# Tuning a nanobody against a thioesterase domain-containing protein

The target is a thioesterase domain-containing protein: MKDFHFDAISAFENYEIEKMRDGHVVVTTKVVNSSLNYYGNAHGGYLFTLCDQISGLVVISLGLDGVTLQSSINYLKAGKLDDVLTIKGECVHQGRTTCVMDVDITNQEGRNVCKATFTMFVTGQRSEERRVRI

The starting nanobody, numbered sequentially along its chain: QLQLVESGGGLVQAGGSMRLSCAASGTSTAVSMGWHRQAPGKQRELVARISGDYTRYDDSVKGRFTISRDNTKNTVYLQMNSLKVEDTAVYYCAAKALVYTDGIIELKEYWGQGTQVTVSS

Here is the predicted structure of the unmutated complex.
Amino acid sequence: MKDFHFDAISAFENYEIEKMRDGHVVVTTKVVNSSLNYYGNAHGGYLFTLCDQISGLVVISLGLDGVTLQSSINYLKAGKLDDVLTIKGECVHQGRTTCVMDVDITNQEGRNVCKATFTMFVTGQRSEERRVRI
Amino acid sequence: QLQLVESGGGLVQAGGSMRLSCAASGTSTAVSMGWHRQAPGKQRELVARISGDYTRYDDSVKGRFTISRDNTKNTVYLQMNSLKVEDTAVYYCAAKALVYTDGIIELKEYWGQGTQVTVSS
Repeated sequence: MKDFHFDAISAFENYEIEKMRDGHVVVTTKVVNSSLNYYGNAHGGYLFTLCDQISGLVVISLGLDGVTLQSSINYLKAGKLDDVLTIKGECVHQGRTTCVMDVDITNQEGRNVCKATFTMFVTGQRSEERRVRI
Repeated sequence: QLQLVESGGGLVQAGGSMRLSCAASGTSTAVSMGWHRQAPGKQRELVARISGDYTRYDDSVKGRFTISRDNTKNTVYLQMNSLKVEDTAVYYCAAKALVYTDGIIELKEYWGQGTQVTVSS
């Protein structure tokens, strides 16, 4: 009988930014062992983390700072080890204090892995002198 | 605001090895760097790319070419082993960086001027 422990789940151990401009962000990443749940599928928290971080990059691509206010996510297909996931984020509404983002993850076959919506609370505007860290 | 300078090209016999270098300078930090090549009469194609520790290779060079990066010098290298005549091309360094202009933040791609690699039989 194995001892119980919580898995340490990581995200973005690897990534490539494919596009980041004016409320549109595309990032690719490969599913690795540290991103899997007990059943050998991509952990739901890992997939959520991908979506949440991309939502943050979408905010940054608009020249803004923000934090996650609310989200909804649907898990549509299991992610598997070595899958190449494409995370696409798009700002679909920009208000004075909030932005609404659609975020989709597809696998290397173009199948939907998950679909999410994020509401981001705008906390400020970025200056030209601030650097974006990856 | 990146400038890319390639070095290391030249003539080599088939089966030989060659190492290309690309140094990036400027006000931006590259988040991704890589190599493309263009053979005569063909379109420019990806050879290898590195972002952090994530590497990708074109199938035609897997097992023969290795991309690596020295983050302290903002320099990327392409070690080319077991060279074939088909590897003859102009090799271009490419880099992606996040650029700030008037409060707009976007990913931009920068290119070197290229270095000729010629593989003779």

Nothing here is measured in a lab: every structure is computed, and every effect is judged from the predicted interface.

## Round 1

When you put Ile104Leu and Ile105Val into the binder, predicted affinity for the target rises.

Both positions lie in CDR3. Ile104 has no stable partner, whereas Leu104 rests against Leu62 on a target helix. Ile105 reaches only target Ile60, but the smaller Val105 nestles among target Met20, Ile60 and Val132 and forms a backbone hydrogen bond with target Ser61. The pair probably seats the loop better on this hydrophobic patch, though neither substitution can take the credit alone. This variant becomes the running best.

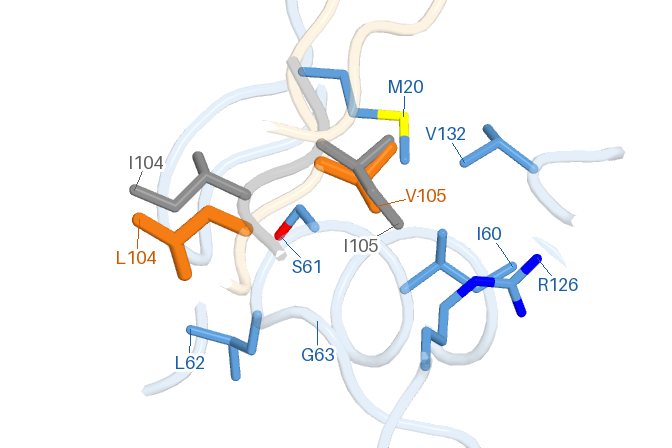
Ile104Leu and Ile105Val near target Met20, Ile60, Ser61, Leu62 and Val132, with old side chains gray, new ones orange and target residues blue. Throughout, dashed lines are the polar contacts of just the one model drawn; the discussion ignores those that don't recur across predictions.

## Round 2

The change is Lys96Asn, and the predicted verdict is destabilizing for binding.

In CDR3, Lys96 forms salt bridges with target Glu16 and Glu18 and hydrogen bonds to the backbone of target Ile17. Asparagine only grazes Glu16 and Ile17, and binder Val105 also loses its backbone bond to target Ser61. This acidic strand appears to favor a long, positive side chain over a short, neutral one. Lys96 stays.

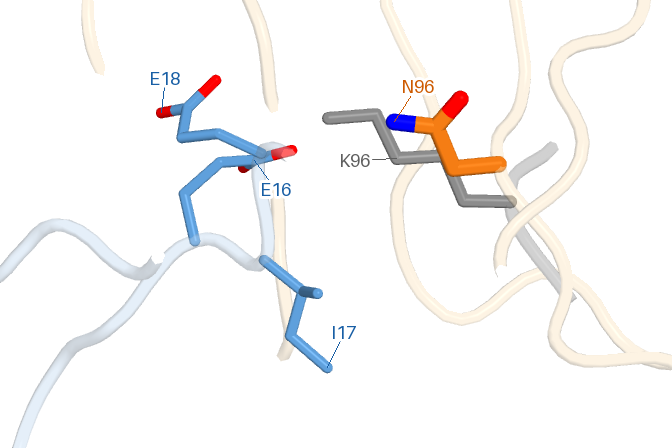
Lys96Asn beside target Glu16, Ile17 and Glu18.

## Round 3

Here is the call for Ser28Val, Asp53Thr and Thr101Val: predicted binding is up.

None of the old residues holds a steady contact. Afterward, Val28 in CDR1 brushes target Arg130, Thr53 in CDR2 brushes target Glu13, and Val101 in CDR3 remains free. Nearby, binder Tyr54 gains packing against target Tyr15 and Glu16. Removing a negative charge near Glu13 may help CDR2 settle, but such light contacts do not establish the cause. All three substitutions carry forward.

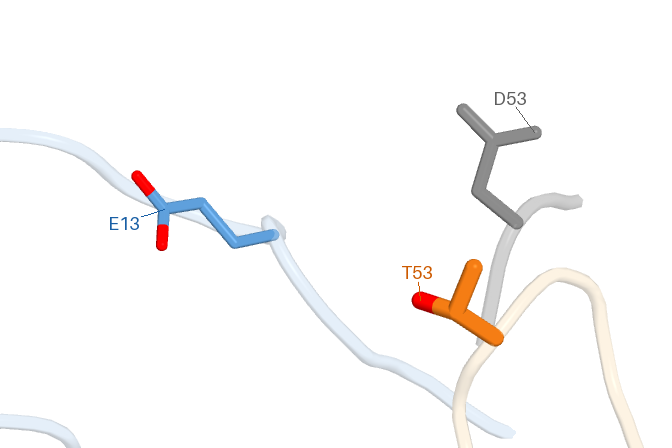
Asp53Thr beside target Glu13.

## Round 4

Consider Leu104Ile, Val105Ile and Leu107Val. Relative to the running best, modelled affinity is sharply lowered.

The first two undo round 1, giving up the packing against target Leu62 and the backbone bond to target Ser61. Farther along CDR3, Leu107 lies across the target strand from Ile17 to Met20. Valine keeps the backbone bond to Met20 but no longer reaches Glu18 or Lys19. Thinner packing on both helix and strand plausibly explains the drop, and the set is discarded.

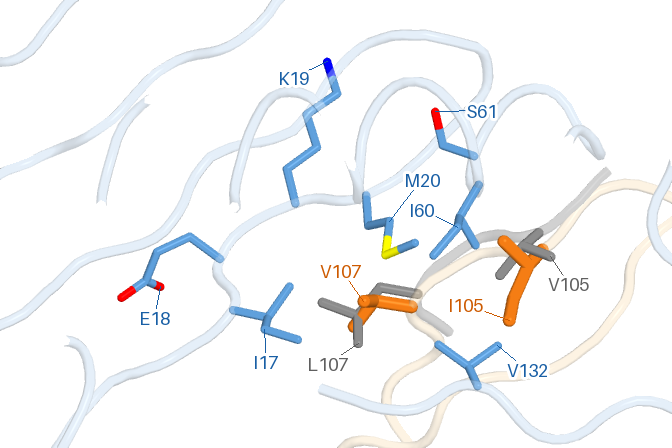
Val105Ile and Leu107Val with target Ile17 through Met20, Ile60, Ser61 and Val132.

## Round 5

When you put Thr27Tyr into the binder, predicted affinity roughly holds.

This CDR1 position leans against target Arg130 with either side chain. The aromatic ring finds no new partner, so its extra bulk seems to add little. The running best keeps Thr27.

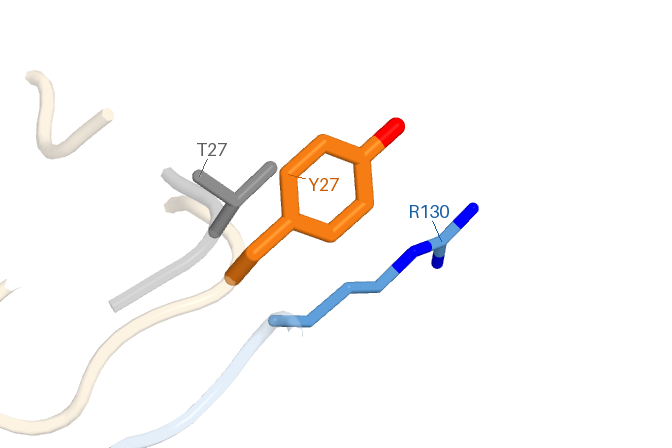
Thr27Tyr beside target Arg130.

## Round 6

For Thr55Ile, the computed verdict is stabilizing for binding.

Neither side chain at this CDR2 position makes lasting contact with the target. Elsewhere, binder Lys96 gains packing against target Glu16, while binder Leu107 loses target Lys19. These shifts do not clearly explain the gain, which may be indirect. Ile55 joins the running best.

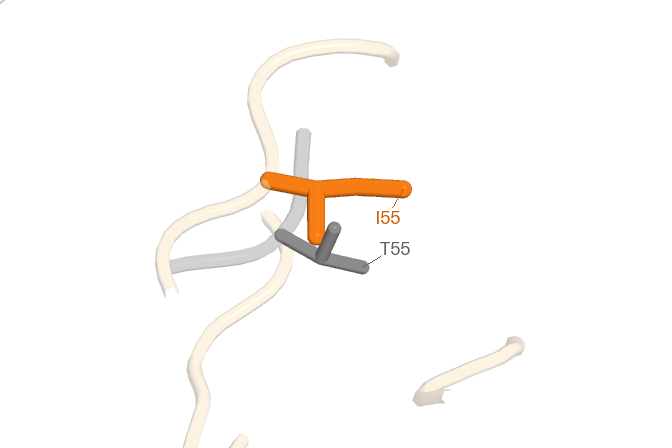
Thr55Ile, with no target residue close enough to draw.

## Round 7

The call for Tyr54Trp with Tyr100Val is that predicted binding is down.

In CDR2, tryptophan covers the same target residues as Tyr54: Asn14 to Glu16 and Thr28 to Lys30. In CDR3, Tyr100 lies along a target loop, hydrogen bonding to Arg126 and the Ser127 backbone. Valine can form neither side-chain bond and merely skims target Glu128 and Val132. That loss is the likelier cause, although the round does not separate the two substitutions. Both tyrosines stay.

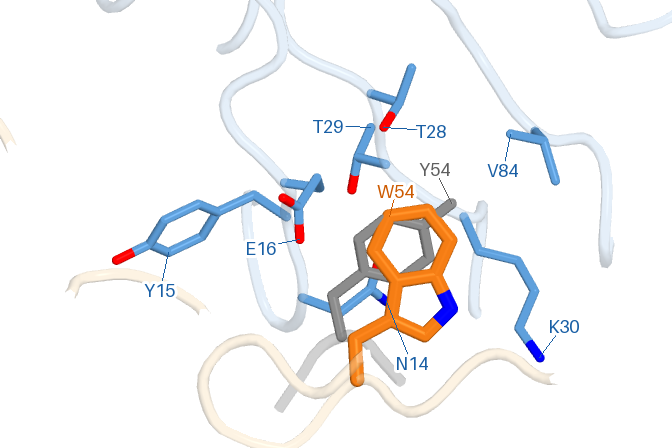
Tyr54Trp against target Asn14 through Glu16 and Thr28 through Lys30.

## Round 8

Consider Val28Ile, Leu98Gly and Val105Tyr. Expected affinity falls far below that of the running best.

The variant cannot be placed reliably on the target, so only the old contacts offer clues. In CDR3, Leu98 sits among target Ile17, Met20, Val132 and Ile134, and Val105 shares that hydrophobic patch. Glycine would leave a cavity, while tyrosine may be too large for valine's place. Binder Val28 has only a glancing contact to lose. Nothing carries forward.

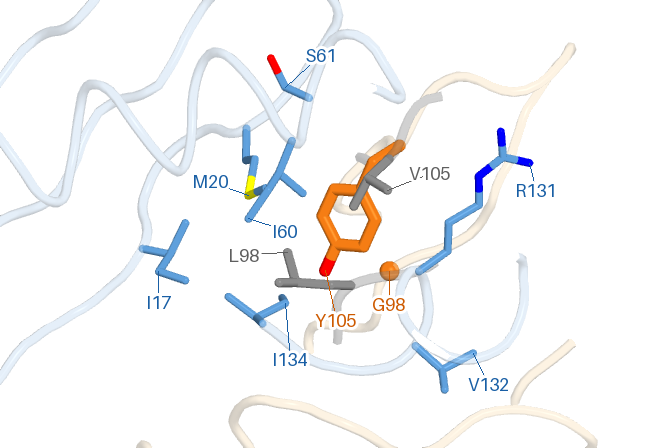
Leu98Gly and Val105Tyr with target Ile17, Met20, Ile60, Val132 and Ile134.

## Round 9

When you put Thr27Ala, Gly52Ala and Arg56Gln into the binder, predicted affinity falls.

Binder position 27 stays at the fringe of the interface, and position 52 stays out of contact. In CDR2, Arg56 rests on target Glu16 and forms a salt bridge with target Glu18, while neutral glutamine does neither. Binder Arg49 picks up a bridge to Glu18, apparently without making up the difference, and binder Tyr54 loses target Thr29 and Lys30. The running best is unchanged.

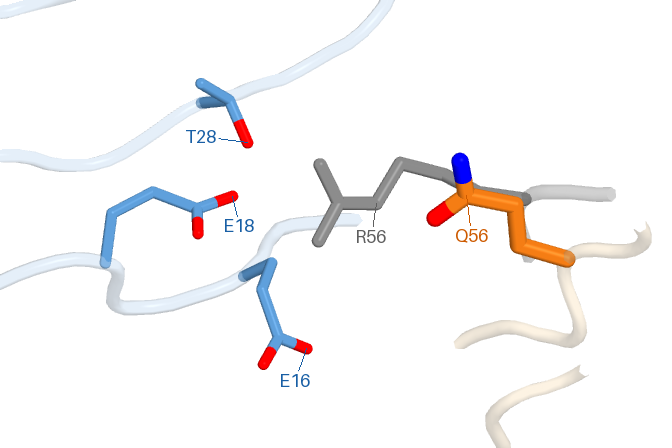
Arg56Gln near target Glu16, Glu18 and Thr28.

## Round 10

This variant carries Thr29Ser, Tyr54Arg and Lys96Leu. The predicted verdict: strongly destabilizing for binding.

No trustworthy bound arrangement emerges. In the running best, Thr29 in CDR1 hydrogen bonds to target Arg131, Tyr54 supplies a broad aromatic surface, and Lys96 pairs with the target's glutamates. Leucine cannot form those salt bridges, which echoes round 2, but the other substitutions may contribute too. All three are dropped.

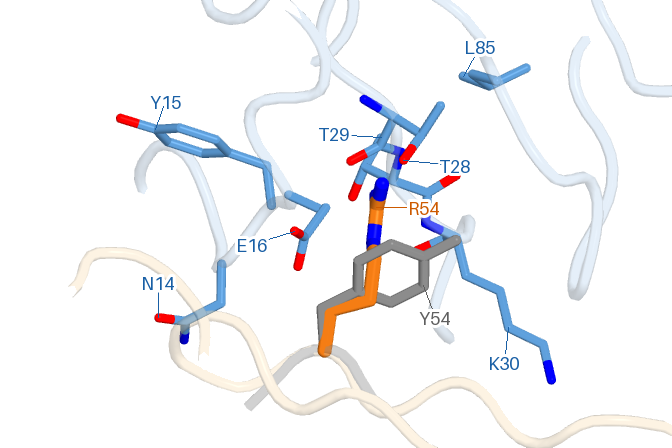
Tyr54Arg, laid onto the earlier design's pose, near target Asn14 through Glu16 and Thr28 through Lys30.

## Round 11

Here is the call for Lys96Arg and Val105Leu: modelled binding is down.

Arg96 preserves the salt bridges to target Glu16 and Glu18 but loses lysine's hydrogen bond to the target Ile17 backbone. Leu105 keeps target Met20 and Val132 while losing Ile60 and the backbone bond to Ser61. Since charge and hydrophobic character are conserved, shape probably matters at one or both sites. Lys96 and Val105 remain.

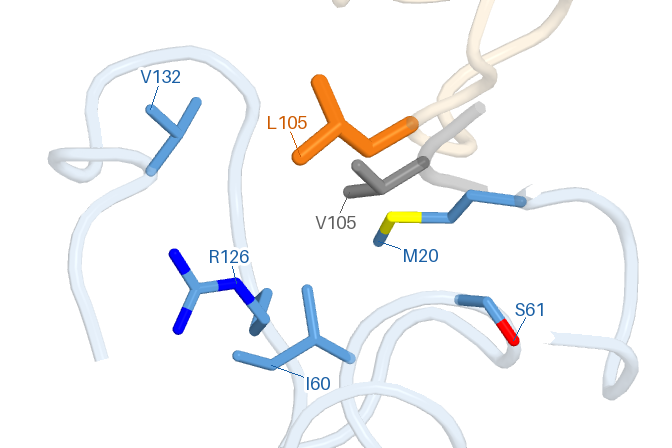
Val105Leu among target Met20, Ile60, Ser61 and Val132.

## Round 12

Consider Thr53Pro with Glu106Gln. Compared with the running best, predicted affinity is greatly lowered.

In CDR3, Glu106 forms a salt bridge with target Arg21. Glutamine still lies against that arginine but has no charge to pair with it. Pro53 loses threonine's faint contacts with target Glu13 and Asn14, and its rigid backbone may distort CDR2, where Ser51 and Tyr54 both lose some packing. Either substitution could drive the drop, and neither is kept.

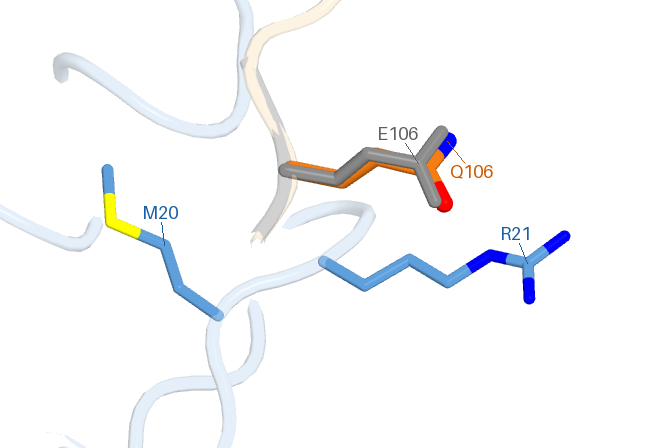
Glu106Gln beside target Met20 and Arg21.

## Round 13

When you put Gly52Thr, Tyr100Leu and Leu107Arg into the binder, expected affinity falls steeply.

The modelled complex is too uncertain to show new contacts. Leu100 lacks the hydroxyl that tyrosine offers the target loop, and Arg107 would bring a charge to where leucine meets the target's nonpolar Ile17 and Met20. Binder Gly52 has no contact to lose, though threonine could restrict its backbone. The running best stands.

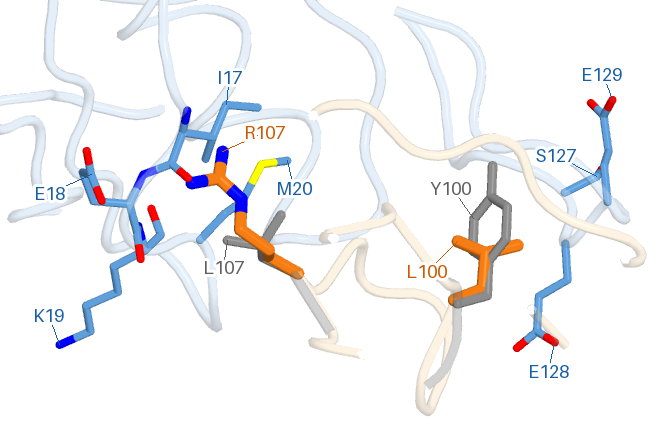
Tyr100Leu and Leu107Arg, laid onto the earlier design's pose, with target Ile17 through Met20 and Ser127 through Glu129.

## Round 14

The substitutions are Thr27Asn, Ser51Ala and Tyr54Met, and the computed verdict is strongly destabilizing for binding.

In CDR2, Ala51 still touches target Glu16 but cannot make serine's hydrogen bond to the target Tyr15 backbone. Met54 retains most of tyrosine's partners except target Lys30, and Asn27 gives up only marginal contacts. Target Glu16 also loses its hydrogen bond from binder Ser32 and its salt bridge from binder Lys96, suggesting that the surrounding polar network loosens. The variant is set aside.

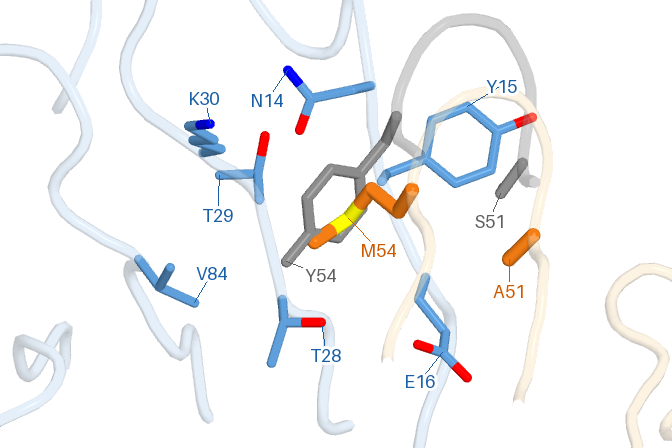
Ser51Ala and Tyr54Met near target Asn14 through Glu16 and Thr28 through Lys30.

## Round 15

For Arg49Gly with Val105Met, the call is that predicted binding is down.

Glycine removes the salt bridge between Arg49 in CDR2 and target Glu16. Met105 keeps valine's hydrophobic partners but, like isoleucine and leucine there, lacks the backbone bond to target Ser61. Either loss could account for the result. The running best keeps Arg49 and Val105.

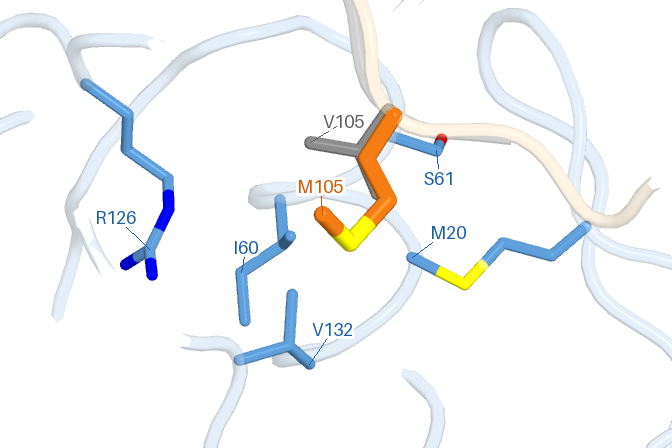
Val105Met among target Met20, Ile60, Ser61 and Val132.

## Round 16

Consider Val28Ser, Tyr100Arg and Val105Thr. Relative to the running best, computed affinity is much lower.

Arg100 keeps a hydrogen bond to the target Ser127 backbone, but it covers less of the loop and puts a positive charge near target Arg126, where repulsion is likely. Thr105 resembles valine in shape and keeps its packing partners, yet brings a hydroxyl into a nonpolar patch and loses the bond to target Ser61. Ser28 loses only a light touch on target Arg130. None is adopted.

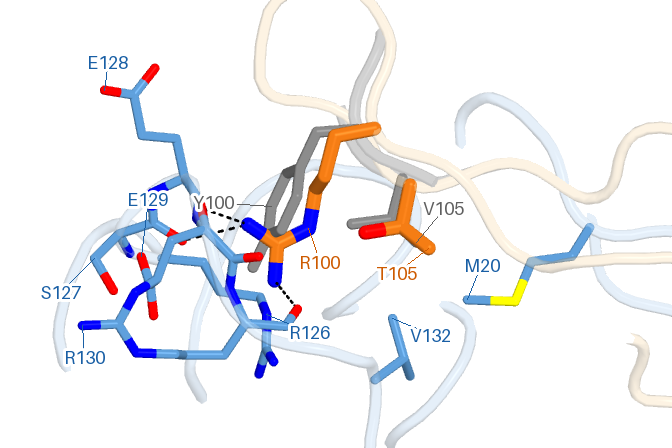
Tyr100Arg and Val105Thr with target Met20, Arg126 through Arg130 and Val132.

## Round 17

When you put Ser32Arg and Tyr54Phe into the binder, predicted affinity drops sharply.

In CDR1, Arg32 replaces serine's hydrogen bond to target Glu16 with salt bridges to Glu16 and Glu18. However, binder Arg56 loses its own bridge to Glu18, and binder Ser51 loses its bond to target Tyr15, so the new arginine may crowd an occupied site. Phe54, lacking the hydroxyl, retains only target Asn14 and Glu16. The two effects cannot be separated, and both substitutions are dropped.

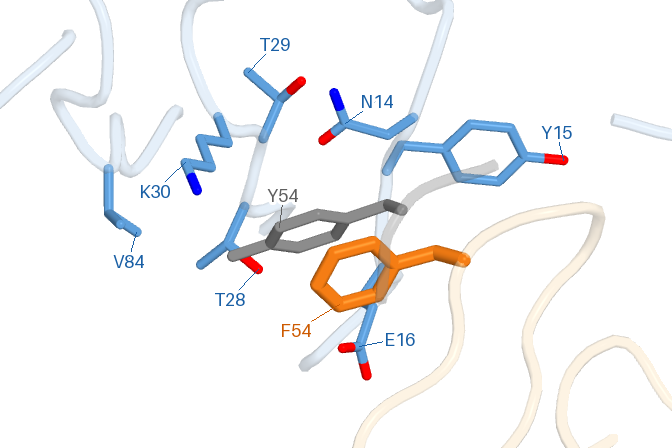
Tyr54Phe near target Asn14 through Glu16 and Thr28 through Lys30.

## The resulting design and what the target wants

The best design overall carries Ser28Val, Asp53Thr, Thr55Ile, Thr101Val, Ile104Leu and Ile105Val. It is predicted to bind far better than the start, and its interface is modelled with confidence.

Its sequence: QLQLVESGGGLVQAGGSMRLSCAASGTVTAVSMGWHRQAPGKQRELVARISGTYIRYDDSVKGRFTISRDNTKNTVYLQMNSLKVEDTAVYYCAAKALVYVDGLVELKEYWGQGTQVTVSS

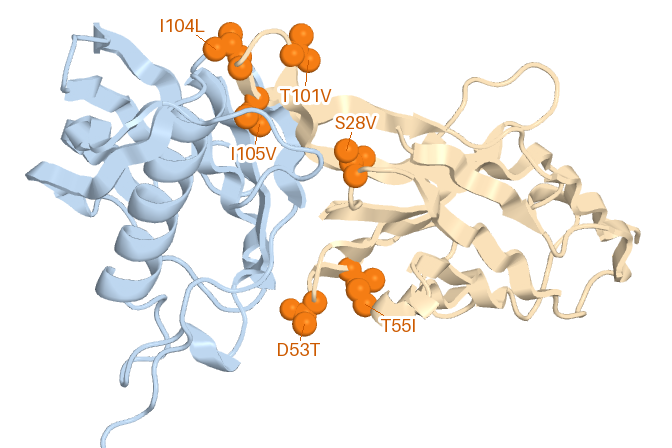
The whole final complex, with the target pale blue, the binder pale orange and the side chains that differ from the start as orange spheres.

Along the target strand bearing Glu16 and Glu18, the predictions favor positive side chains at binder Arg49, Arg56 and Lys96, supported by small hydroxyl-bearing residues at Ser32 and Ser51. The case for Lys96 is the most direct, because it is tested alone. Farther along, target Arg21 appears to prefer a negative partner at binder position 106.

On the hydrophobic surface around target Met20, Ile60, Leu62 and Val132, the predictions favor leucines at binder positions 98, 104 and 107 and a compact valine at 105. Of the residues tried at 105, only valine shows the backbone bond to target Ser61. Tyrosine is favored at binder position 54 for broad packing, and at 100 for packing and hydrogen bonds along the target loop that holds Arg126. Binder Ile55 also helps, for reasons the contacts leave open.

Most of these preferences are inferred from combined substitutions. With that caution, the predictions argue against neutralizing the salt bridges, replacing either tyrosine, or placing glycine, bulky rings or polar groups in the hydrophobic patch. They also disfavor adding arginine beside target Arg126 or beside glutamates that already have partners.